The binder discussed here covers a mixed surface on a GAF domain-containing protein from Microcystis. Helices supply a nonpolar patch of alanine, valine, isoleucine and leucine. Beside it runs a strand with a glycine set between charged residues, and nearby loops add lysine, asparagine and arginine.

Target sequence: MEKLTNLDRIAEEILGLIPTETVIIAEFDGDSIYYRAGAGKNSQAIVGKRGDIATSGLCTVVYRDSCPVVVGQTLGDNRIRQDIAVALGIKTALAVPIRVNNRLFGAVMLLNRLDGQELTDRDSLLVEEYLNSLFRNEG

Starting binder sequence: GEPAVERRIAELKRELAELLAIIQKISQLMAEAERLKAASGGGGRAYYQRVLDKLDRERNREGSEYLDVDNKLDELEEELARLRQ

A model of the two together, with the target as the first chain:
Amino acid sequence: MEKLTNLDRIAEEILGLIPTETVIIAEFDGDSIYYRAGAGKNSQAIVGKRGDIATSGLCTVVYRDSCPVVVGQTLGDNRIRQDIAVALGIKTALAVPIRVNNRLFGAVMLLNRLDGQELTDRDSLLVEEYLNSLFRNEG
Amino acid sequence: GEPAVERRIAELKRELAELLAIIQKISQLMAEAERLKAASGGGGRAYYQRVLDKLDRERNREGSEYLDVDNKLDELEEELARLRQ
Repeated sequence: MEKLTNLDRIAEEILGLIPTETVIIAEFDGDSIYYRAGAGKNSQAIVGKRGDIATSGLCTVVYRDSCPVVVGQTLGDNRIRQDIAVALGIKTALAVPIRVNNRLFGAVMLLNRLDGQELTDRDSLLVEEYLNSLFRNEG
Repeated sequence: GEPAVERRIAELKRELAELLAIIQKISQLMAEAERLKAASGGGGRAYYQRVLDKLDRERNREGSEYLDVDNKLDELEEELARLRQ
């Protein structure tokens, strides 16, 4: 619980772990996704917004499948709303579930890499490992 | 009623299209500024970097507005669905 009150700091730490432009932490709340915290480029454009759990791209996939999703190239990938990718300049993205007390709290999204390369499964594993160490002691 | 909600939905869809066009134009201008920056030395590079930073802030504002309008559209689409039951 203490760690949930410091989500902006967690977003900043992930921004330093992976060379990414933007980190957003989303909370799943009933039928809604609430973008609670973020760090890096464009984060202020997203934090404070909300989405429908059924039509919010990567977060919808994470909510449905309870596992990470990695989109190397956003162009043409139907797991990402193409209008949002254009509007926010998102070229590569991943999302990783956040679990607290064995319940799905939400997801962390990473949007673009600083080096212009694609986000990968290795990146998502590093984020997942970090989140597991932070929120619980399970193996 | 249903016709008023339908009119508001159409209005918001037009606003989204306009915002996307503005964002695409800003991105086009940023690409031009990048090219000019690459062709510049010294003070010109710094100048075009300031232009790029300004355009980036403008694009972020328009992107945020896009998200606001998109959220309003979602709410109205849900209302319309309820009215049609």

The 85-residue minibinder met this surface with two helices. All structures and effects on binding were computed, not measured. Each variant was built on the best design so far, the baseline, and compared with it.

D70E+N71Q lengthened two neighbors on the binder's second helix. Asp70 had formed a salt bridge with target Arg81 while lying near the like-charged target Asp83, and Asn71 had hydrogen-bonded to the backbone of target Arg50. The calculation strongly disfavored the pair and gave no reliable placement for the binder. Longer side chains may have misaligned these polar contacts, though neither edit could be blamed alone.

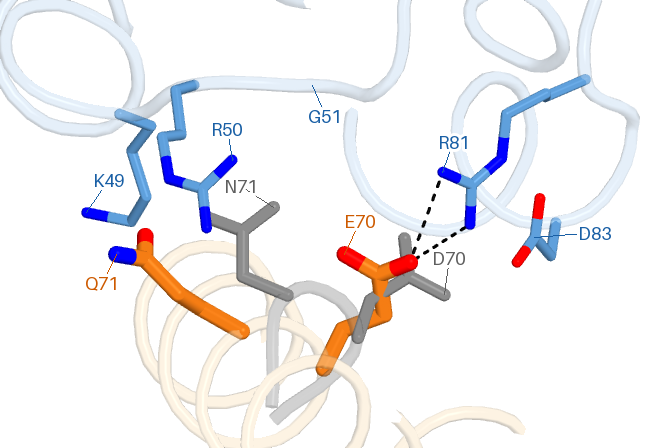
D70E+N71Q near target Arg50, Arg81 and Asp83, with old side chains in gray, new ones in orange and target residues in blue. Only one of the repeated predictions is pictured each time, with dashes for its possible hydrogen bonds; only those that persist from model to model count as bonds in the text.

D74Y replaced a second-helix aspartate that had no consistent contact with the target. This variant scored far above the start and became the baseline. Tyr74 lay against target Arg50, Gly51 and Asp52, while several contacts shifted elsewhere and binder Asn60 lost its hydrogen bond to target Asn42. Glycine leaves a strand's backbone accessible, which probably suited a broad, flat ring.

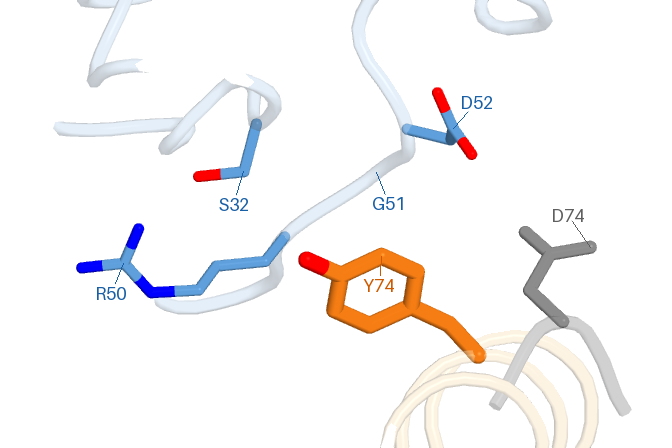
D74Y beside target Ser32, Arg50, Gly51 and Asp52.

L67I altered a second-helix leucine nestled against target Ala45, Lys49 and Leu88. Predicted binding was essentially unchanged, and leucine stayed. Ile67 kept the target's Lys49 and Leu88 but lost Ala45, suggesting that the site tolerated some variation in nonpolar shape.

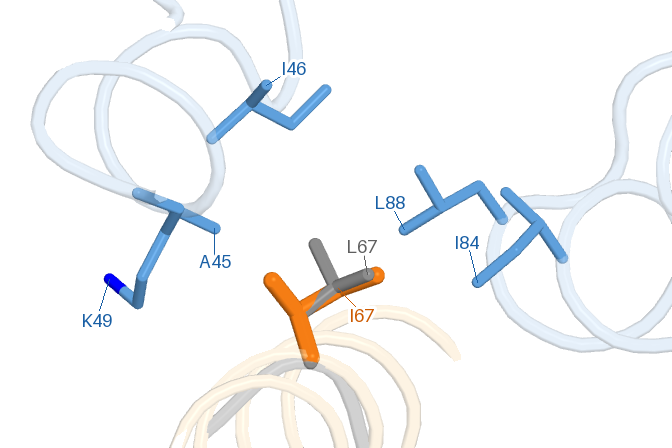
L67I among target Ala45, Ile46, Lys49, Ile84 and Leu88.

Y74T exchanged the ring covering target Arg50, Gly51 and Asp52 for a small, branched side chain. The edit was predicted to diminish binding sharply. Thr74 only grazed target Arg50, and a new salt bridge from binder Glu78 to that arginine apparently could not make up for the lost packing.

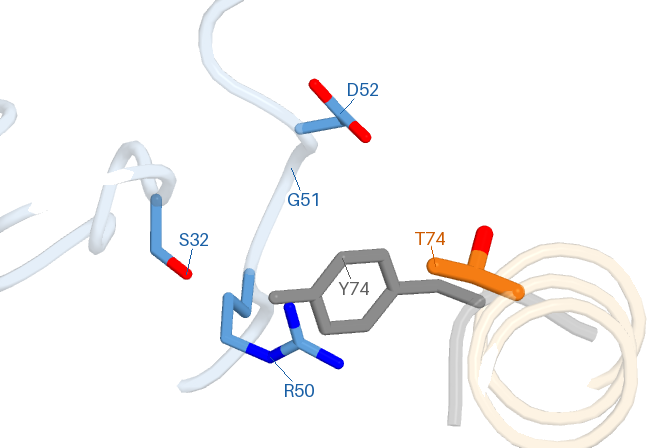
Y74T beside target Arg50, Gly51 and Asp52.

L20H+G63K involved both binder helices. Leu20, on the first, had rested on target Asp83 and Val86, while Gly63, on the second, had brushed target Ala87 and Leu88. The variant scored far below the baseline and could not be placed with confidence. A more polar residue at 20 may have spoiled the packing, or lysine at 63 may have lacked room.

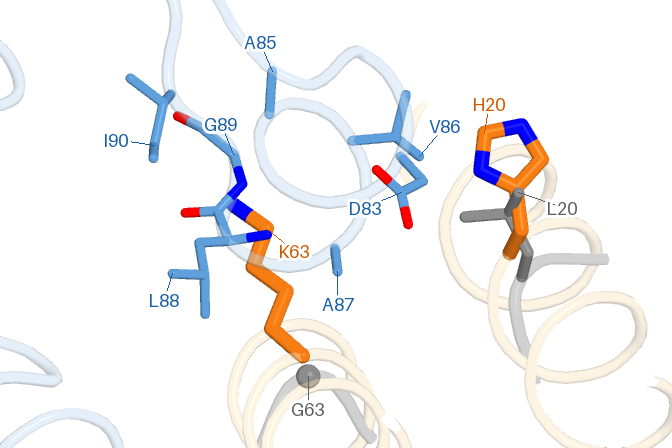
L20H+G63K laid onto the baseline's pose, near target Asp83, Val86, Ala87 and Leu88.

Y66K+N71Q changed two second-helix residues. Tyr66 had hydrogen-bonded to target Asp83 and pressed against it, Ile84 and Ala87, while Asn71 had touched target Lys49 and bonded to the Arg50 backbone. The calculation heavily disfavored the combination. No dependable pose emerged, plausibly because a flexible, charged lysine could not replace a ring on nonpolar surface, although N71Q may have contributed.

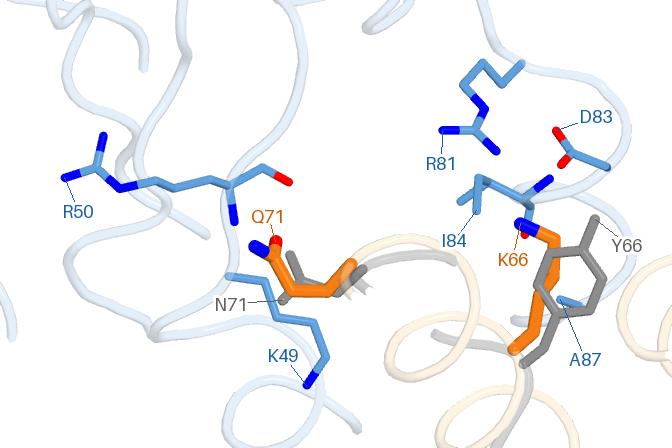
Y66K+N71Q overlaid on the baseline's pose, with target Lys49, Arg50, Asp83, Ile84 and Ala87.

I23V+R59T shortened first-helix Ile23, which had leaned on target Val86 and Ala87, and second-helix Arg59, whose positive charge had sat near target Lys41. The variant scored below the baseline. Val23 kept both partners, and Thr59 lightly touched target Ala87. Removing a likely repulsion might have been expected to help, so the contacts did not readily explain the result.

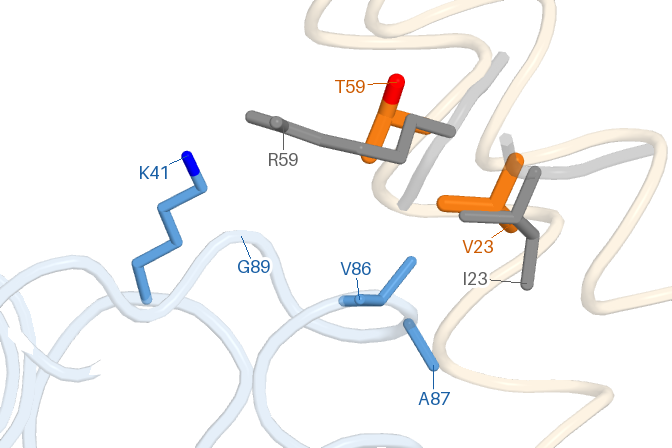
I23V+R59T with target Lys41, Val86, Ala87 and Gly89.

Y74N put a short amide in place of the tyrosine lying along target Arg50, Gly51 and Asp52. It was strongly disfavored by the calculation. Asn74 made no lasting contact, although binder Glu78 again paired with target Arg50. As with threonine, the side chain was probably too small to cover the strand.

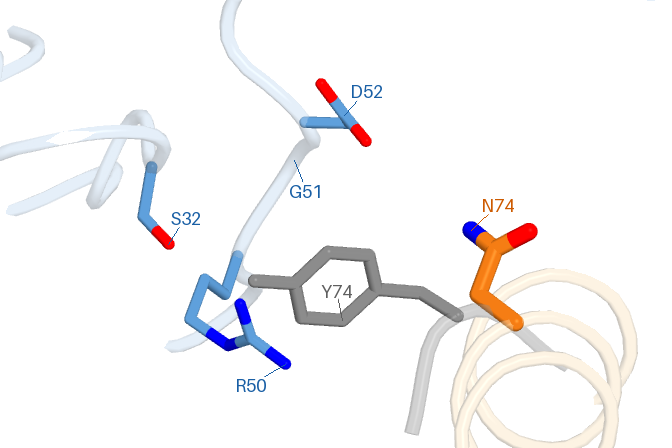
Y74N next to target Ser32, Arg50, Gly51 and Asp52.

D70E+N71Q was then applied to the baseline carrying Tyr74, where Asp70 paired with target Arg81 and Asn71 engaged target Lys49 and the Arg50 backbone. The pair was predicted to diminish binding. This time the binder held its pose, perhaps steadied by Tyr74, and the longer residues kept those interactions. The contacts left the decline unexplained, though ordering more flexible side chains could carry a cost.

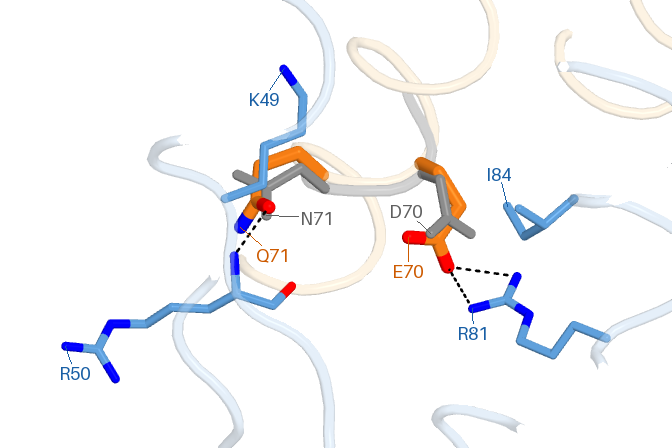
D70E+N71Q with target Lys49, Arg50, Arg81 and Ile84.

S64W+Y74E added a ring at second-helix Ser64, which had skimmed target Ala45, and removed the one on target Arg50, Gly51 and Asp52. This variant scored far below the baseline. Trp64 packed against target Ala45 and hydrogen-bonded to target Asn42, but Glu74 scarcely reached the strand. Given the threonine and asparagine variants, losing Tyr74 was the likelier cause.

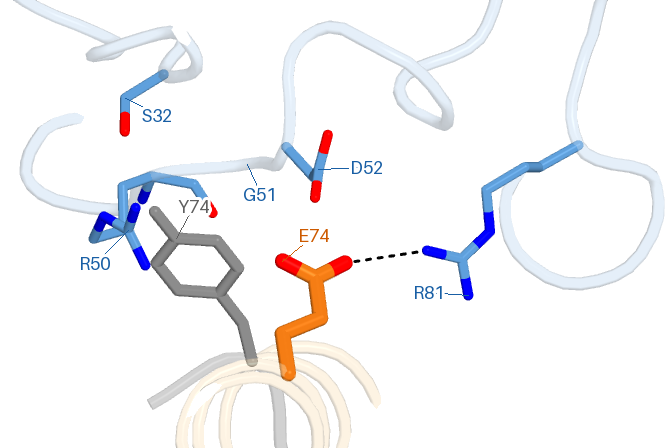
The Y74E edit near target Arg50, Gly51, Asp52 and Arg81.

D56L+Y66L placed leucines at second-helix Asp56, the salt-bridge partner of target Lys41, and at Tyr66, which had covered target Asp83, Ile84 and Ala87. Binding was predicted to diminish greatly, and the binder's position became uncertain. A leucine side chain can form neither the salt bridge nor tyrosine's hydrogen bond, so either loss could have mattered.

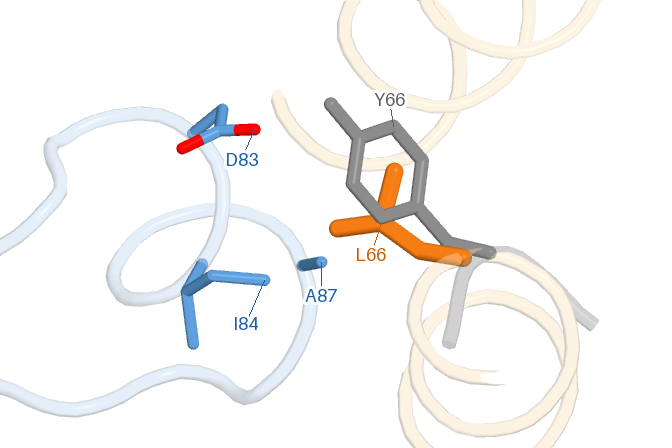
The Y66L edit laid onto the baseline's pose, beside target Asp83, Ile84 and Ala87.

N71D put a negative charge on the residue touching target Lys49 and the Arg50 backbone. The calculation disfavored it. Asp71 kept both contacts and even added a salt bridge to target Arg50, while binder Leu67 traded target Lys49 for Ile46. The reason was unclear, but the new bridge may not have repaid the cost of stripping water from a charge.

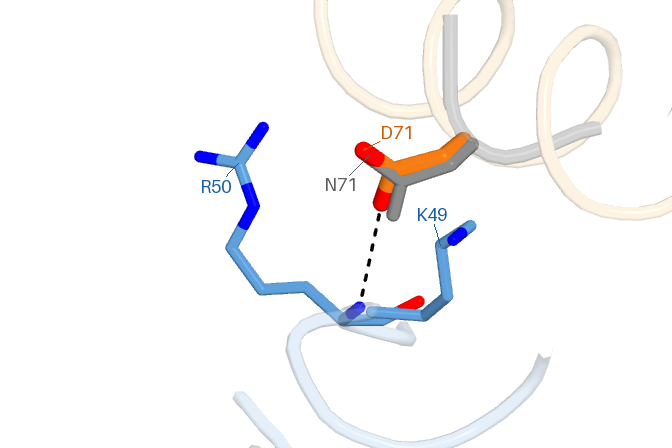
N71D beside target Lys49 and Arg50.

Q24R+S27N altered the first helix, where Gln24 had only grazed target Val86 and Ser27 had no regular partner. The pair was predicted to boost binding, and both edits joined the baseline. Arg24 packed against target Val86, Asn27 hydrogen-bonded to that valine's backbone, and binder Leu67 regained contact with target Ile46. Greater reach probably helped, though the credit could not be divided between the edits.

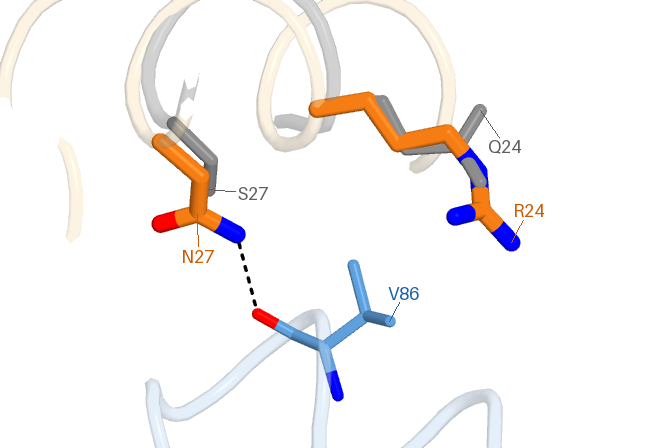
Q24R+S27N around target Val86.

G63W put the largest side chain where glycine had lightly met target Ala87 and Leu88. The variant scored far below the baseline, with no trustworthy pose. Together with the earlier variant containing Lys63, this suggested that the helix passed too close to the target to accommodate bulk here.

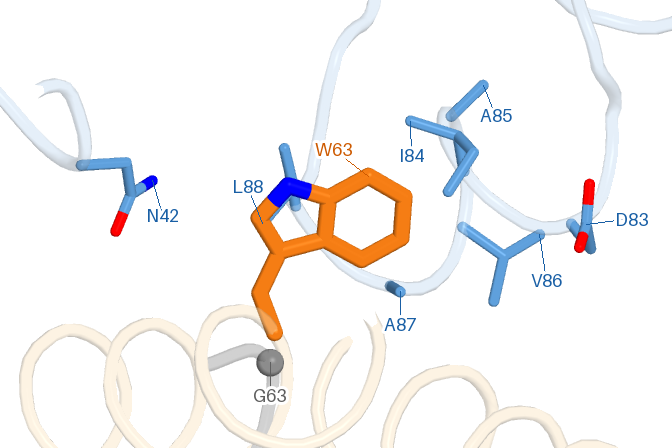
G63W overlaid on the baseline's pose, near target Asn42, Ala87 and Leu88.

D68L replaced the second-helix aspartate that formed a salt bridge with target Lys49. The edit was disfavored by the calculation. Leu68 made only glancing contact with that lysine, and binder Leu67 lost its packing against it too. The charge pair may have both attracted the lysine and held it in position.

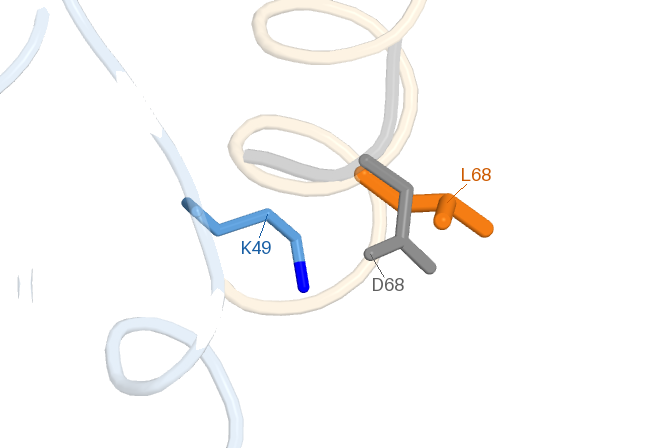
D68L next to target Lys49.

N60Q extended a second-helix asparagine that just reached target Lys41 and Asn42. It scored above the baseline and was carried forward. Gln60 settled against target Lys41, so the extra methylene probably closed a small gap while keeping a neutral, polar tip.

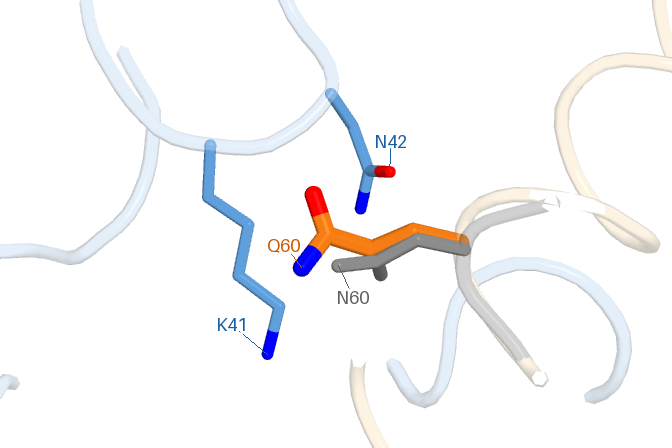
N60Q beside target Lys41 and Asn42.

S64A removed the hydroxyl from the serine skimming target Ala45. The variant scored about level with the baseline, so serine remained. Ala64 made the same faint contact, implying that the hydroxyl contributed little.

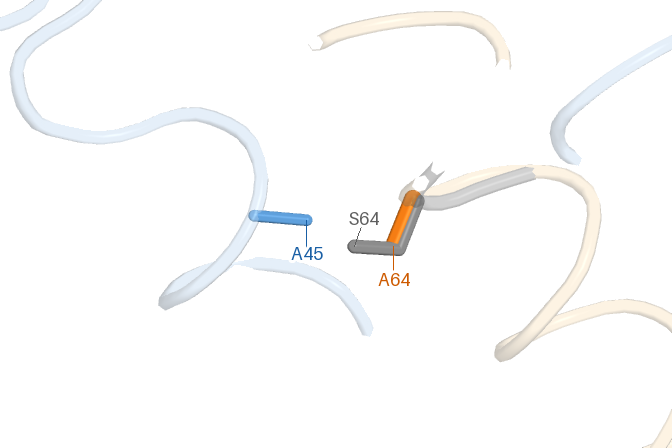
S64A near target Ala45.

E65K reversed the charge of a second-helix glutamate with no persistent target contact. The calculation was essentially indifferent, and the edit was not kept. Lys65 found no partner either, presumably because it lay too far from the target.

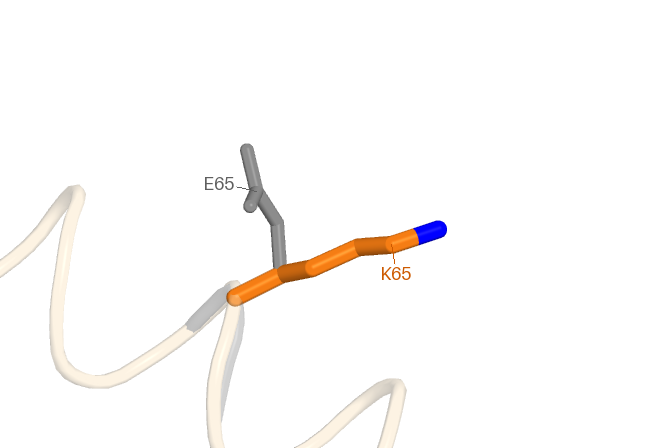
E65K, with no target residue close enough to be drawn.

The best design overall carried Q24R+S27N+N60Q+D74Y. It scored far above the start, and its interface was predicted with confidence.

Final binder sequence: GEPAVERRIAELKRELAELLAIIRKINQLMAEAERLKAASGGGGRAYYQRVLDKLDRERQREGSEYLDVDNKLYELEEELARLRQ

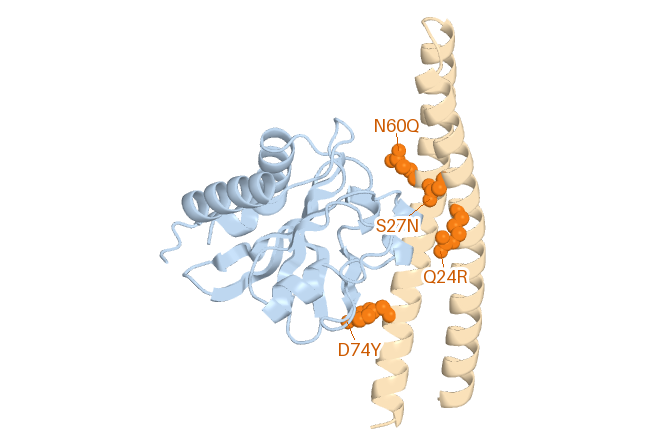
The whole final complex, with the target in pale blue, the binder in pale orange and side chains that differ from the start as orange spheres.

For this target, the predictions most clearly favor a broad ring at binder position 74, where tyrosine covered target Arg50, Gly51 and Asp52 and far outscored aspartate, threonine and asparagine. Across the target's helical patch, they favor designs that keep nonpolar packing from binder Leu20, Ile23 and a leucine or isoleucine at 67, along with the ring and hydroxyl of Tyr66 and a tiny glycine at 63. The evidence for positions 20, 23 and 66 came only from paired edits.

Around that core, the predictions favor binder Arg24 and Asn27 together at target Val86, Gln60 against target Lys41, an acidic Asp68 facing target Lys49, and a neutral Asn71 at the backbone of target Arg50. The salt bridges from binder Asp56 to target Lys41 and from binder Asp70 to target Arg81 look worth keeping, though neither was tested alone. Binder positions 64 and 65 appear more forgiving. The changes to avoid, by these calculations, are shrinking the side chain at 74, adding bulk at 63, removing the charge at 68, adding a negative one at 71, and lengthening 70 and 71 together.